Engineer: A phenylalanine ends the target chain, at the edge of a site made mostly of strands. The target is a Pseudomonas FxLYD domain-containing protein: MRKIVALAAMLLSSVVMADDRLSITDLRVVNVDGNSTVQGYARNETDASFGTTTIVFKVYDGAGNMVGNAVASGVGLGPGESWKFSAVSGQDFKTAKVTSVQIF

The starting design is a 73-residue minibinder with three helices: SIDEIFSVDDPYFRGILERSGSPRAERLLKTFLRDYRAFLRYVARHDVNSPRARRMVRRFRRLYRAFLAELAA

Structure prediction before any mutation:
């Protein structure tokens, strides 16, 4: 019995377009060193560099309760460049939803 | 840490400032980054869509625009 379902779920990540200038792919929650962590890739879809990029998430436990925020932020994202982001919350959580993108 | 990344000493910003040579551009960027870090700390614990968070964004957006204008001068 192959575990293709888990691999396929990772390969079928939706593109999230909270701001036209930034596309987010492969958005998922993983455990890193015992901490629930939001990971994904953010691509600068424009011809201009971003000075700062921030993605704010609401994070939820297994019962669907909102338990906090997670924030990914970085400096210097060139045209067409992808950033592998990571965001922690200090809370245990199972799912995340993008609530804001701030680009400068 | 956000204090190290969002500072005028980060290689990305240092490169820009060195090319500019403008002390005013550096002061504007330093103020922008200070306010940006305060925003990041705030939205880690509070609603990003709150009136206070929106005011923070408007303020440091104005600072960043001034910084860009200084670079173009």
């Amino acid at each position: 019995m192959r575990k293709i379902v888990a691999l396929a779920a990772m390969l079928l990540s939706s593109v999230v377009m909270a701001d036209d200038r930034l596309s987010i792919t492969d958005l998922r929650v993983v455990n890193v060193d015992g901490n629930s962590t939001v990971q994904g890739y953010a691509r600068n879809e424009t011809d201009a560099s971003f000075g700062t990029t921030t993605i704010v998430f609401k994070v939820y436990d297994g019962a669907g309760n909102m338990v906090g925020n997670a924030v990914a932020s970085g400096v210097g994202l060139g045209p067409g460049e992808s950033w592998k982001f990571s965001a922690v919350s200090g809370q245990d959580f199972k799912t995340a939803k993008v609530t804001s993108v701030q680009i400068f | 840490s956000i204090d190290e990344i969002f500072s005028v000493d980060d290689p990305y910003f240092r490169g820009i400032l060195e090319r500019s040579g403008s002390p005013r551009a550096e002061r504007l960027l330093k103020t922008f980054l200070r306010d940006y870090r305060a925003f990041l700390r705030y939205v880690a614990r509070h609603d990003v869509n709150s009136p206070r968070a929106r005011r923070m964004v408007r303020r440091f957006r104005r600072l960043y625009r001034a910084f860009l204008a200084e670079l173009a001068a």

Analyst: All structures and binding outcomes here are computed predictions, not measurements. Each mutant is compared with the incumbent, the best design so far.

Engineer: The binder's Arg45 grazes target Asn69, His46 makes a backbone hydrogen bond to it, and Tyr64 rests on target Phe104. Suppose R45N, H46L and Y64L are present. Is this a poorer binder?

Analyst: Yes, a far poorer one is predicted. With no reliable pose, the loss cannot be assigned to any one mutation.

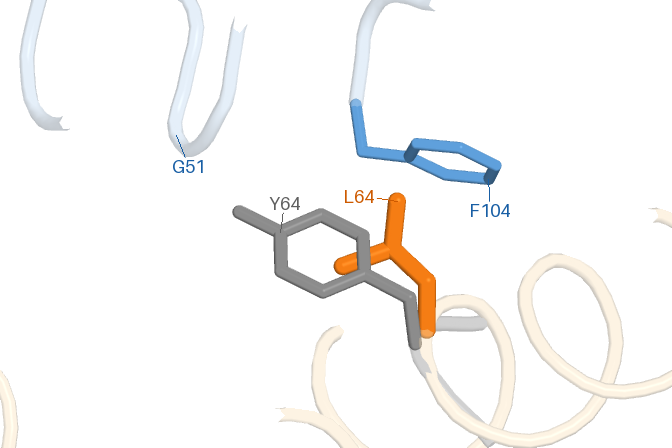
Y64L, overlaid on the earlier pose near target Gly51 and Phe104, with the old side chain gray, the new one orange and target residues blue. Here and below, any dashes link polar atoms that lie close in one sampled model; a bond that most other predictions lack is treated as absent in the text.

Engineer: Tyr36 hydrogen-bonds to target Thr52 and Thr54, Leu40 lies against target Thr54 and Ser73, and Arg61 meets target Phe104. Are Y36H, L40Y and R61V favourable together?

Analyst: No, they are predicted to be unfavourable. The placement is uncertain, and any of the three could be responsible.

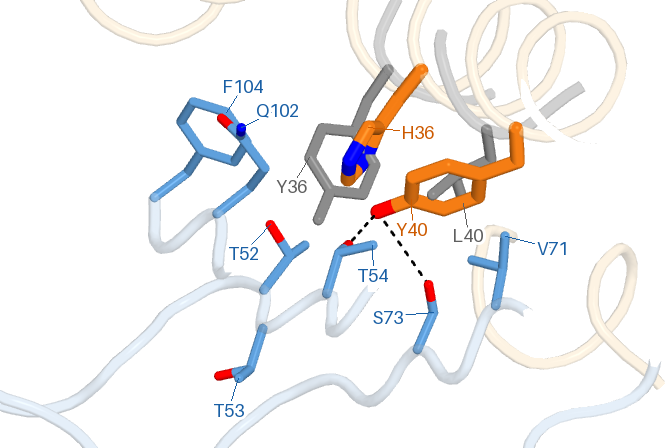
Y36H and L40Y, near target Thr52, Thr54, Ser73 and Phe104.

Engineer: In the binder's loops, Ile5 touches target Val75 and Asn49 skims target Thr99. Would I5R and N49D, with L40F beside target Thr54, leave binding unaffected?

Analyst: No, predicted binding drops. No dependable pose emerges to explain why.

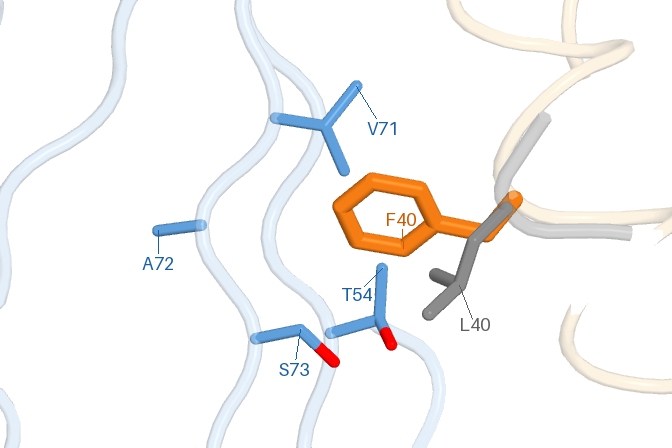
L40F, near target Thr54, Val71 and Ser73.

Engineer: Asp10, in a binder loop, only brushes target Val75. Does D10N make a poorer binder?

Analyst: No, a far better one is predicted, and it becomes the incumbent. Asn10 now sits against Val75. A neutral amide probably pays less than a carboxylate to shed water beside that hydrophobic side chain.

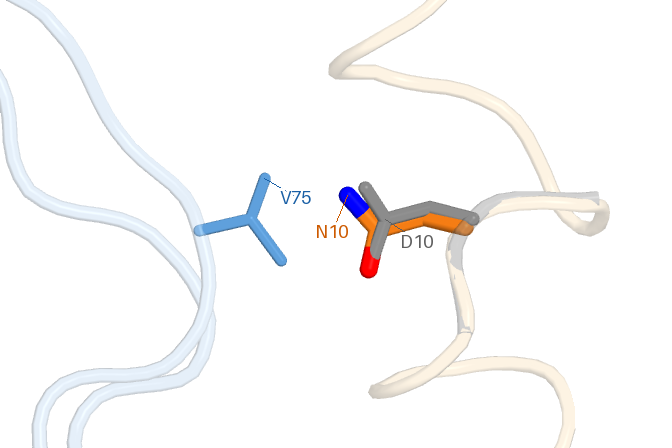
D10N, beside target Val75.

Engineer: Leu68, in helix 3, has no lasting contact with the target. Is L68Q favourable?

Analyst: It is neutral in the prediction and is not kept. Gln68 also stays off the target, which may explain the tolerance, although binder Phe32 loses contact with target Thr52.

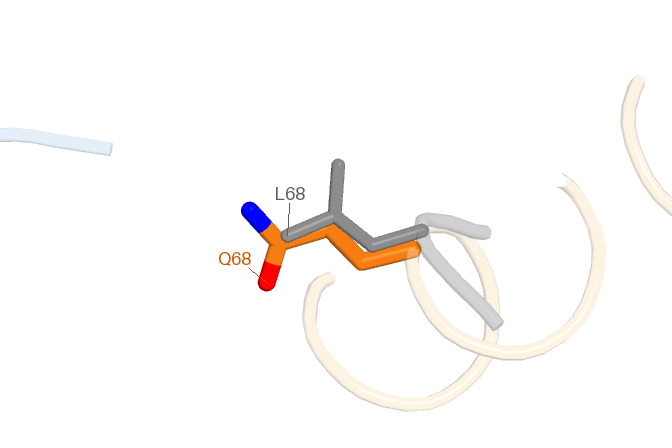
L68Q, with no target residue close enough to draw.

Engineer: Ala44, in helix 2, lightly touches target Asn69 and Val71. Is it true that A44S leaves binding unaffected?

Analyst: No, computed binding drops. Ser44 makes the same faint contacts, while Asn10 parts from target Val75. The added hydroxyl may lose water without gaining a partner.

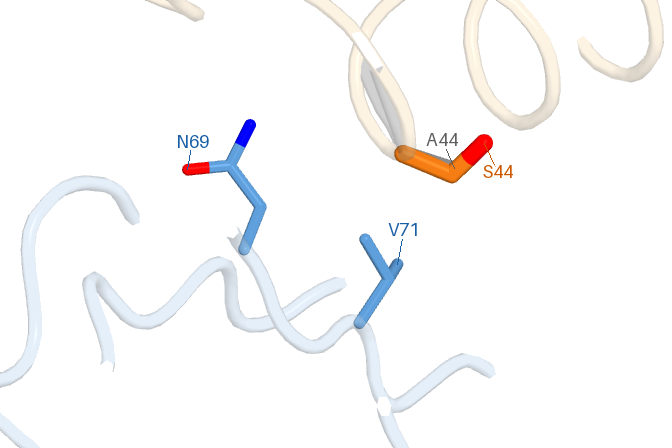
A44S, near target Asn69 and Val71.

Engineer: Suppose L40A shortens the helix 2 leucine lying on target Thr54 and Ser73. Is the binder poorer?

Analyst: Yes, far poorer by prediction, with no trustworthy pose. Alanine is probably too short to fill the space between the helix and the target's strands.

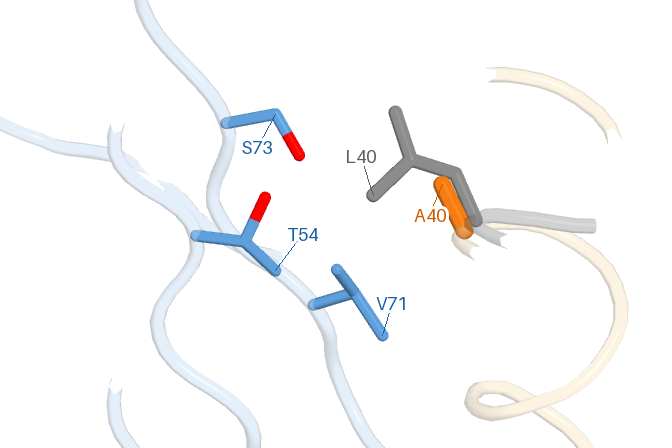
L40A, facing target Thr54, Val71 and Ser73.

Engineer: Loop residue Phe6 covers target Thr52, Ser73, Gly74 and Val75, while Thr31 in helix 2 makes no steady contact. Are F6L and T31E favourable alongside L40V, opposite target Thr54?

Analyst: The set is predicted to be neither favourable nor harmful, so the incumbent stays. Leu6 makes only faint contacts, and Val40 meets target Val71. Ile5 shifts from target Val75 to Gly74, Asn10 leaves target Val75, and Phe32 leaves target Thr52. A neutral total need not mean that each mutation is harmless.

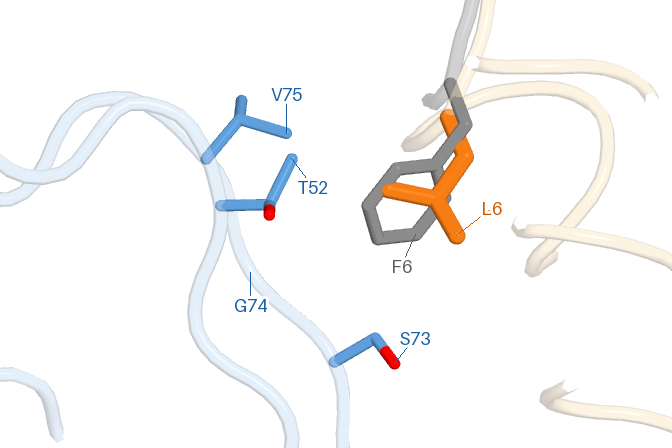
F6L, near target Thr52, Ser73, Gly74 and Val75.

Engineer: Arg61, in helix 3, leans on target Phe104. Would R61M leave binding unaffected?

Analyst: No, predicted binding drops sharply, and the pose is uncertain. Methionine offers a long nonpolar chain but lacks arginine's charge and hydrogen-bond donors, which may matter near the target's C-terminus.

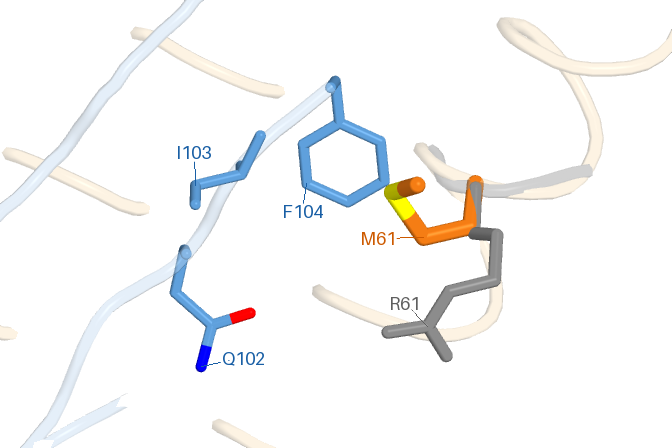
R61M, overlaid on the earlier pose near target Gln102, Ile103 and Phe104.

Engineer: Tyr12, in helix 1, covers target Gly51, Val75 and Gly76. Phe39 meets target Gln102, and Leu40 target Thr54 and Ser73. With Y12V, F39V and L40S, is the binder poorer?

Analyst: Yes, it is expected to be far poorer, and it cannot be placed reliably. Shrinking three interface side chains probably removes much of the packing, though their shares cannot be separated.

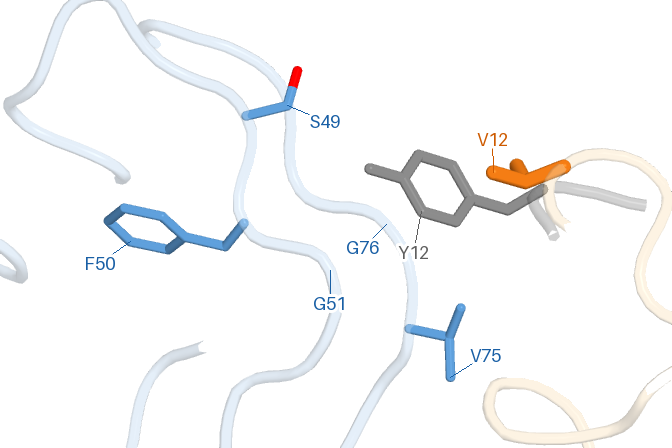
Y12V, overlaid on the earlier pose near target Gly51, Val75 and Gly76.

Engineer: Is A44N favourable, at the alanine that skims target Asn69 and Val71?

Analyst: No, it is modelled as unfavourable. Asn44 still only skims both. Like serine, it adds size and polarity without a new interaction, suggesting that small, helix-friendly alanine suits this spot.

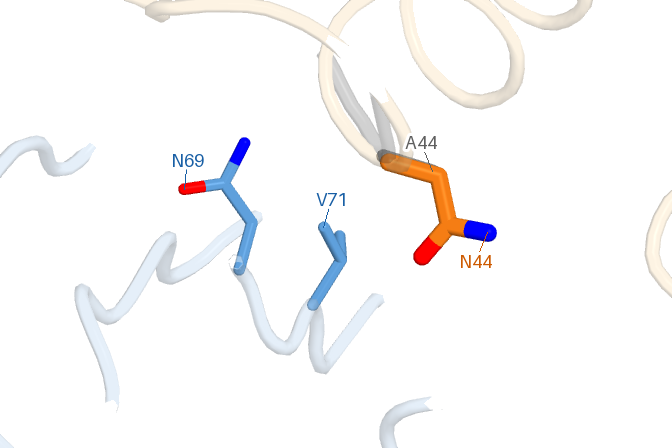
A44N, near target Asn69 and Val71.

Engineer: Y64F removes just the hydroxyl from the helix 3 ring resting on target Phe104. Is binding unaffected?

Analyst: No, predicted binding falls steeply. Phe64 still meets Phe104, but Asn10 loses target Val75 and Phe32 loses target Thr52. The hydroxyl may help seat the binder, although its local contacts do not show how.

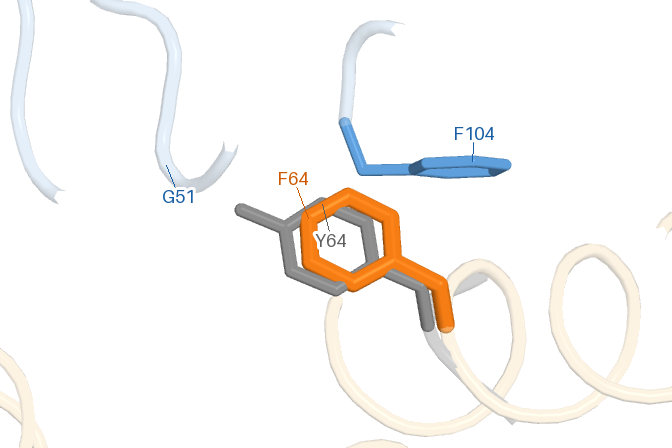
Y64F, near target Gly51 and Phe104.

Engineer: Suppose F6L alone replaces the ring over target Thr52 and Ser73 through Val75. Is this mutant poorer?

Analyst: Yes, far poorer in the prediction. Leu6 hardly reaches that surface, Ile5 slides from target Val75 to Ser73 and Gly74, and the same Asn10 and Phe32 contacts disappear. The accompanying T31E and L40V apparently offset this cost earlier, in a way the contacts do not explain.

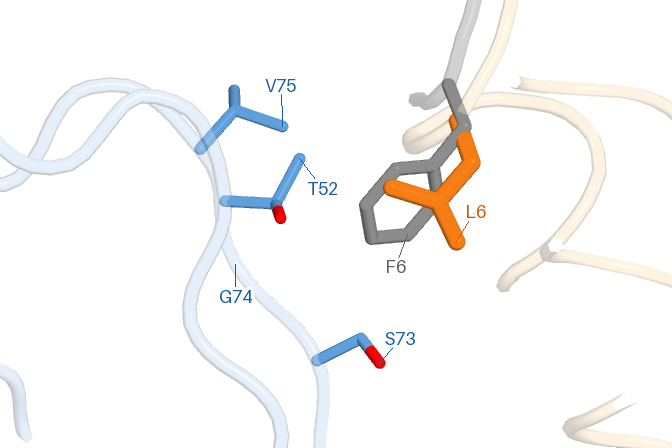
F6L, beside target Thr52, Ser73, Gly74 and Val75.

Engineer: The incumbent's Asn10 sits against target Val75. Is N10M a favourable change?

Analyst: No, it is predicted to be strongly unfavourable, with no reliable pose. Methionine is uncharged too, so neutrality alone seems insufficient. Asparagine's compact, polar shape may suit the loop.

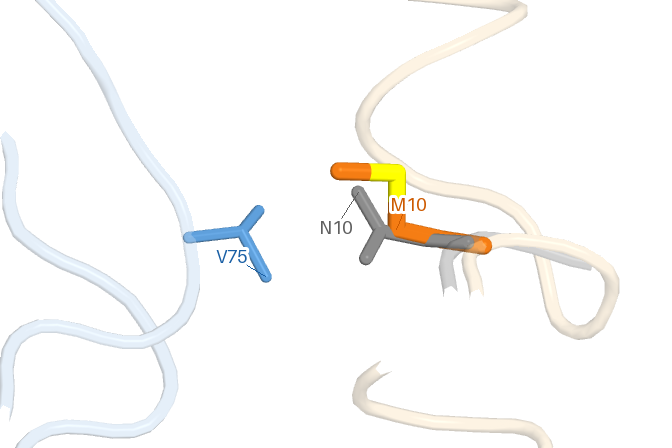
N10M, beside target Val75.

Engineer: Is it true that L40V alone, at the leucine on target Thr54 and Ser73, leaves binding unaffected?

Analyst: No, modelled binding drops. Val40 only brushes target Thr54, Val71 and Ser73. Binder Val43 gains contact with target Val56, but Asn10 loses target Val75. Valine probably lacks leucine's reach, consistent with the larger loss for alanine.

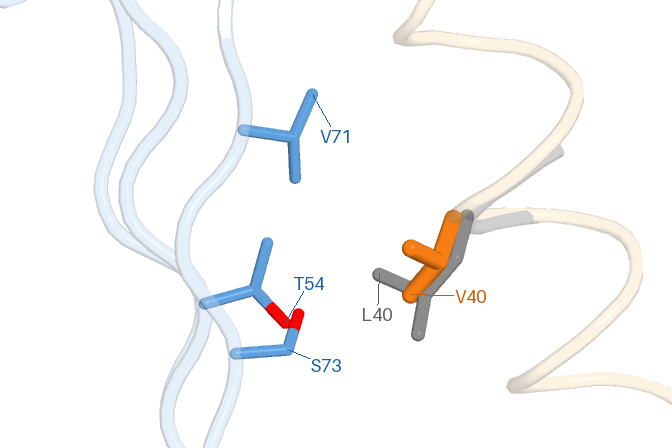
L40V, facing target Thr54, Val71 and Ser73.

Engineer: Suppose I5E puts a charge on the loop residue touching target Val75. Does the binder become poorer?

Analyst: No, it is predicted to be better, and this mutant becomes the incumbent. Glu5 lies against target Gly74 and Val75 and hydrogen-bonds to the Val75 backbone. That bond plausibly supplies the gain, since even a hydrophobic residue offers polar backbone atoms.

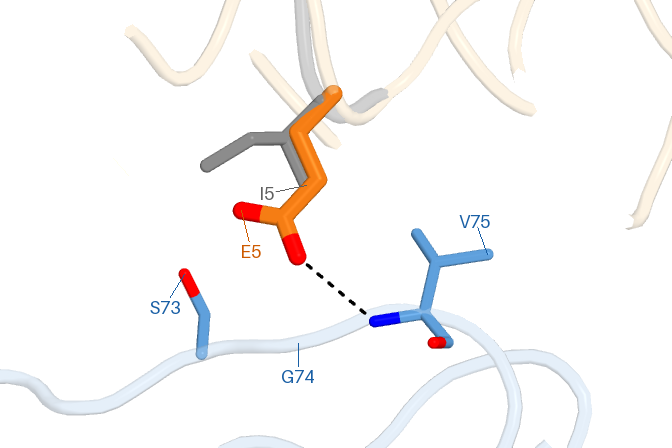
I5E, near target Ser73, Gly74 and Val75.

Engineer: Phe6 spans target Thr52 and Ser73 through Val75, Asn49 grazes target Thr99, and Phe60 in helix 3 meets target Phe104. Are F6V, N49D and F60L favourable together?

Analyst: Yes, favourable by prediction, and all three are kept. Val6 only skims target Ser73 and Val75, Asp49 has no steady contact, and Leu60 retains target Phe104. Glu5 loses both its bond and its packing with target Val75. However, Phe13 gains target Thr52, Val43 gains target Val56, and Tyr36 switches a hydrogen bond from target Thr52 to Ser73. The interface may settle into a better fit, but no single mutation can take the credit.

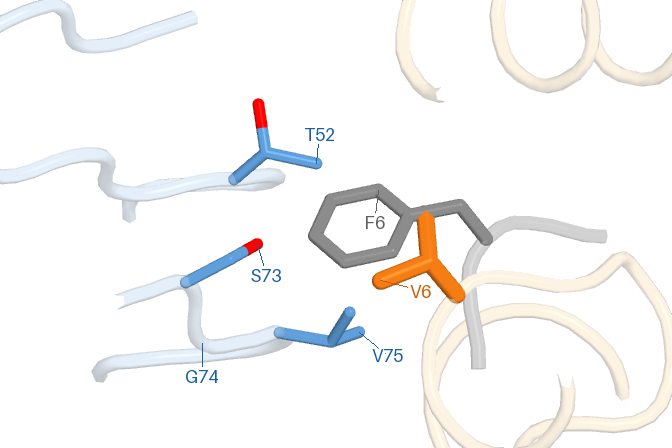
F6V, near target Thr52, Ser73, Gly74 and Val75.

Engineer: Which design ranks highest overall?

Analyst: The one carrying I5E, F6V, D10N, N49D and F60L, which has a confidently modelled interface and is predicted to bind far better than the start: SIDEEVSVDNPYFRGILERSGSPRAERLLKTFLRDYRAFLRYVARHDVDSPRARRMVRRLRRLYRAFLAELAA

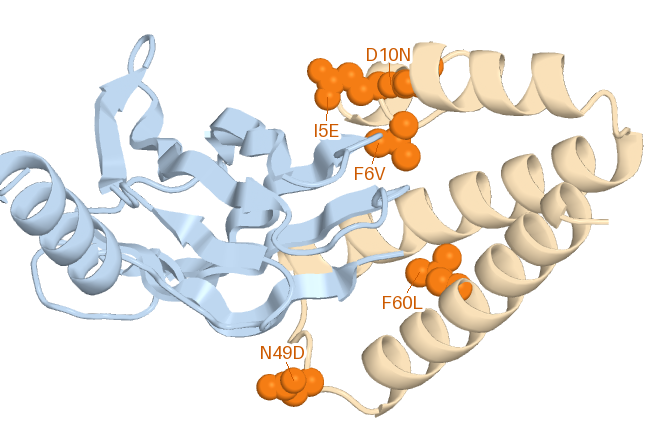
The final complex, with the target pale blue, the binder pale orange and side chains that differ from the start as orange spheres.

Engineer: What does this target want from a binder?

Analyst: The predictions favour surrounding target Phe104 with the binder's Phe32, Leu60, Arg61 and Tyr64. Polar groups appear to matter here too: keep the hydroxyl of Tyr64, and keep Arg61, which hydrogen-bonds to the backbone of target Ile103 in the final model.

Across the strands, they favour leucine's reach at binder position 40 and a small alanine at 44. Nearby, Tyr36 bonds to target Thr54 and Ser73, Phe39 covers target Gln102, and Val43 and His46 make backbone hydrogen bonds to target Asn69, though no mutant isolates these roles.

Around target Val75, they favour a compact, neutral amide at binder position 10, beside the rings of Tyr12 and Phe13. Glutamate is preferred to isoleucine at 5, although its hydrogen bond does not persist. Position 6 depends on context, since leucine alone is costly while valine belongs to an improved combination.

The predictions argue against shortening Leu40 alone, adding polarity at 44, using aspartate or methionine at 10, and stripping the polar ends from Arg61 or Tyr64.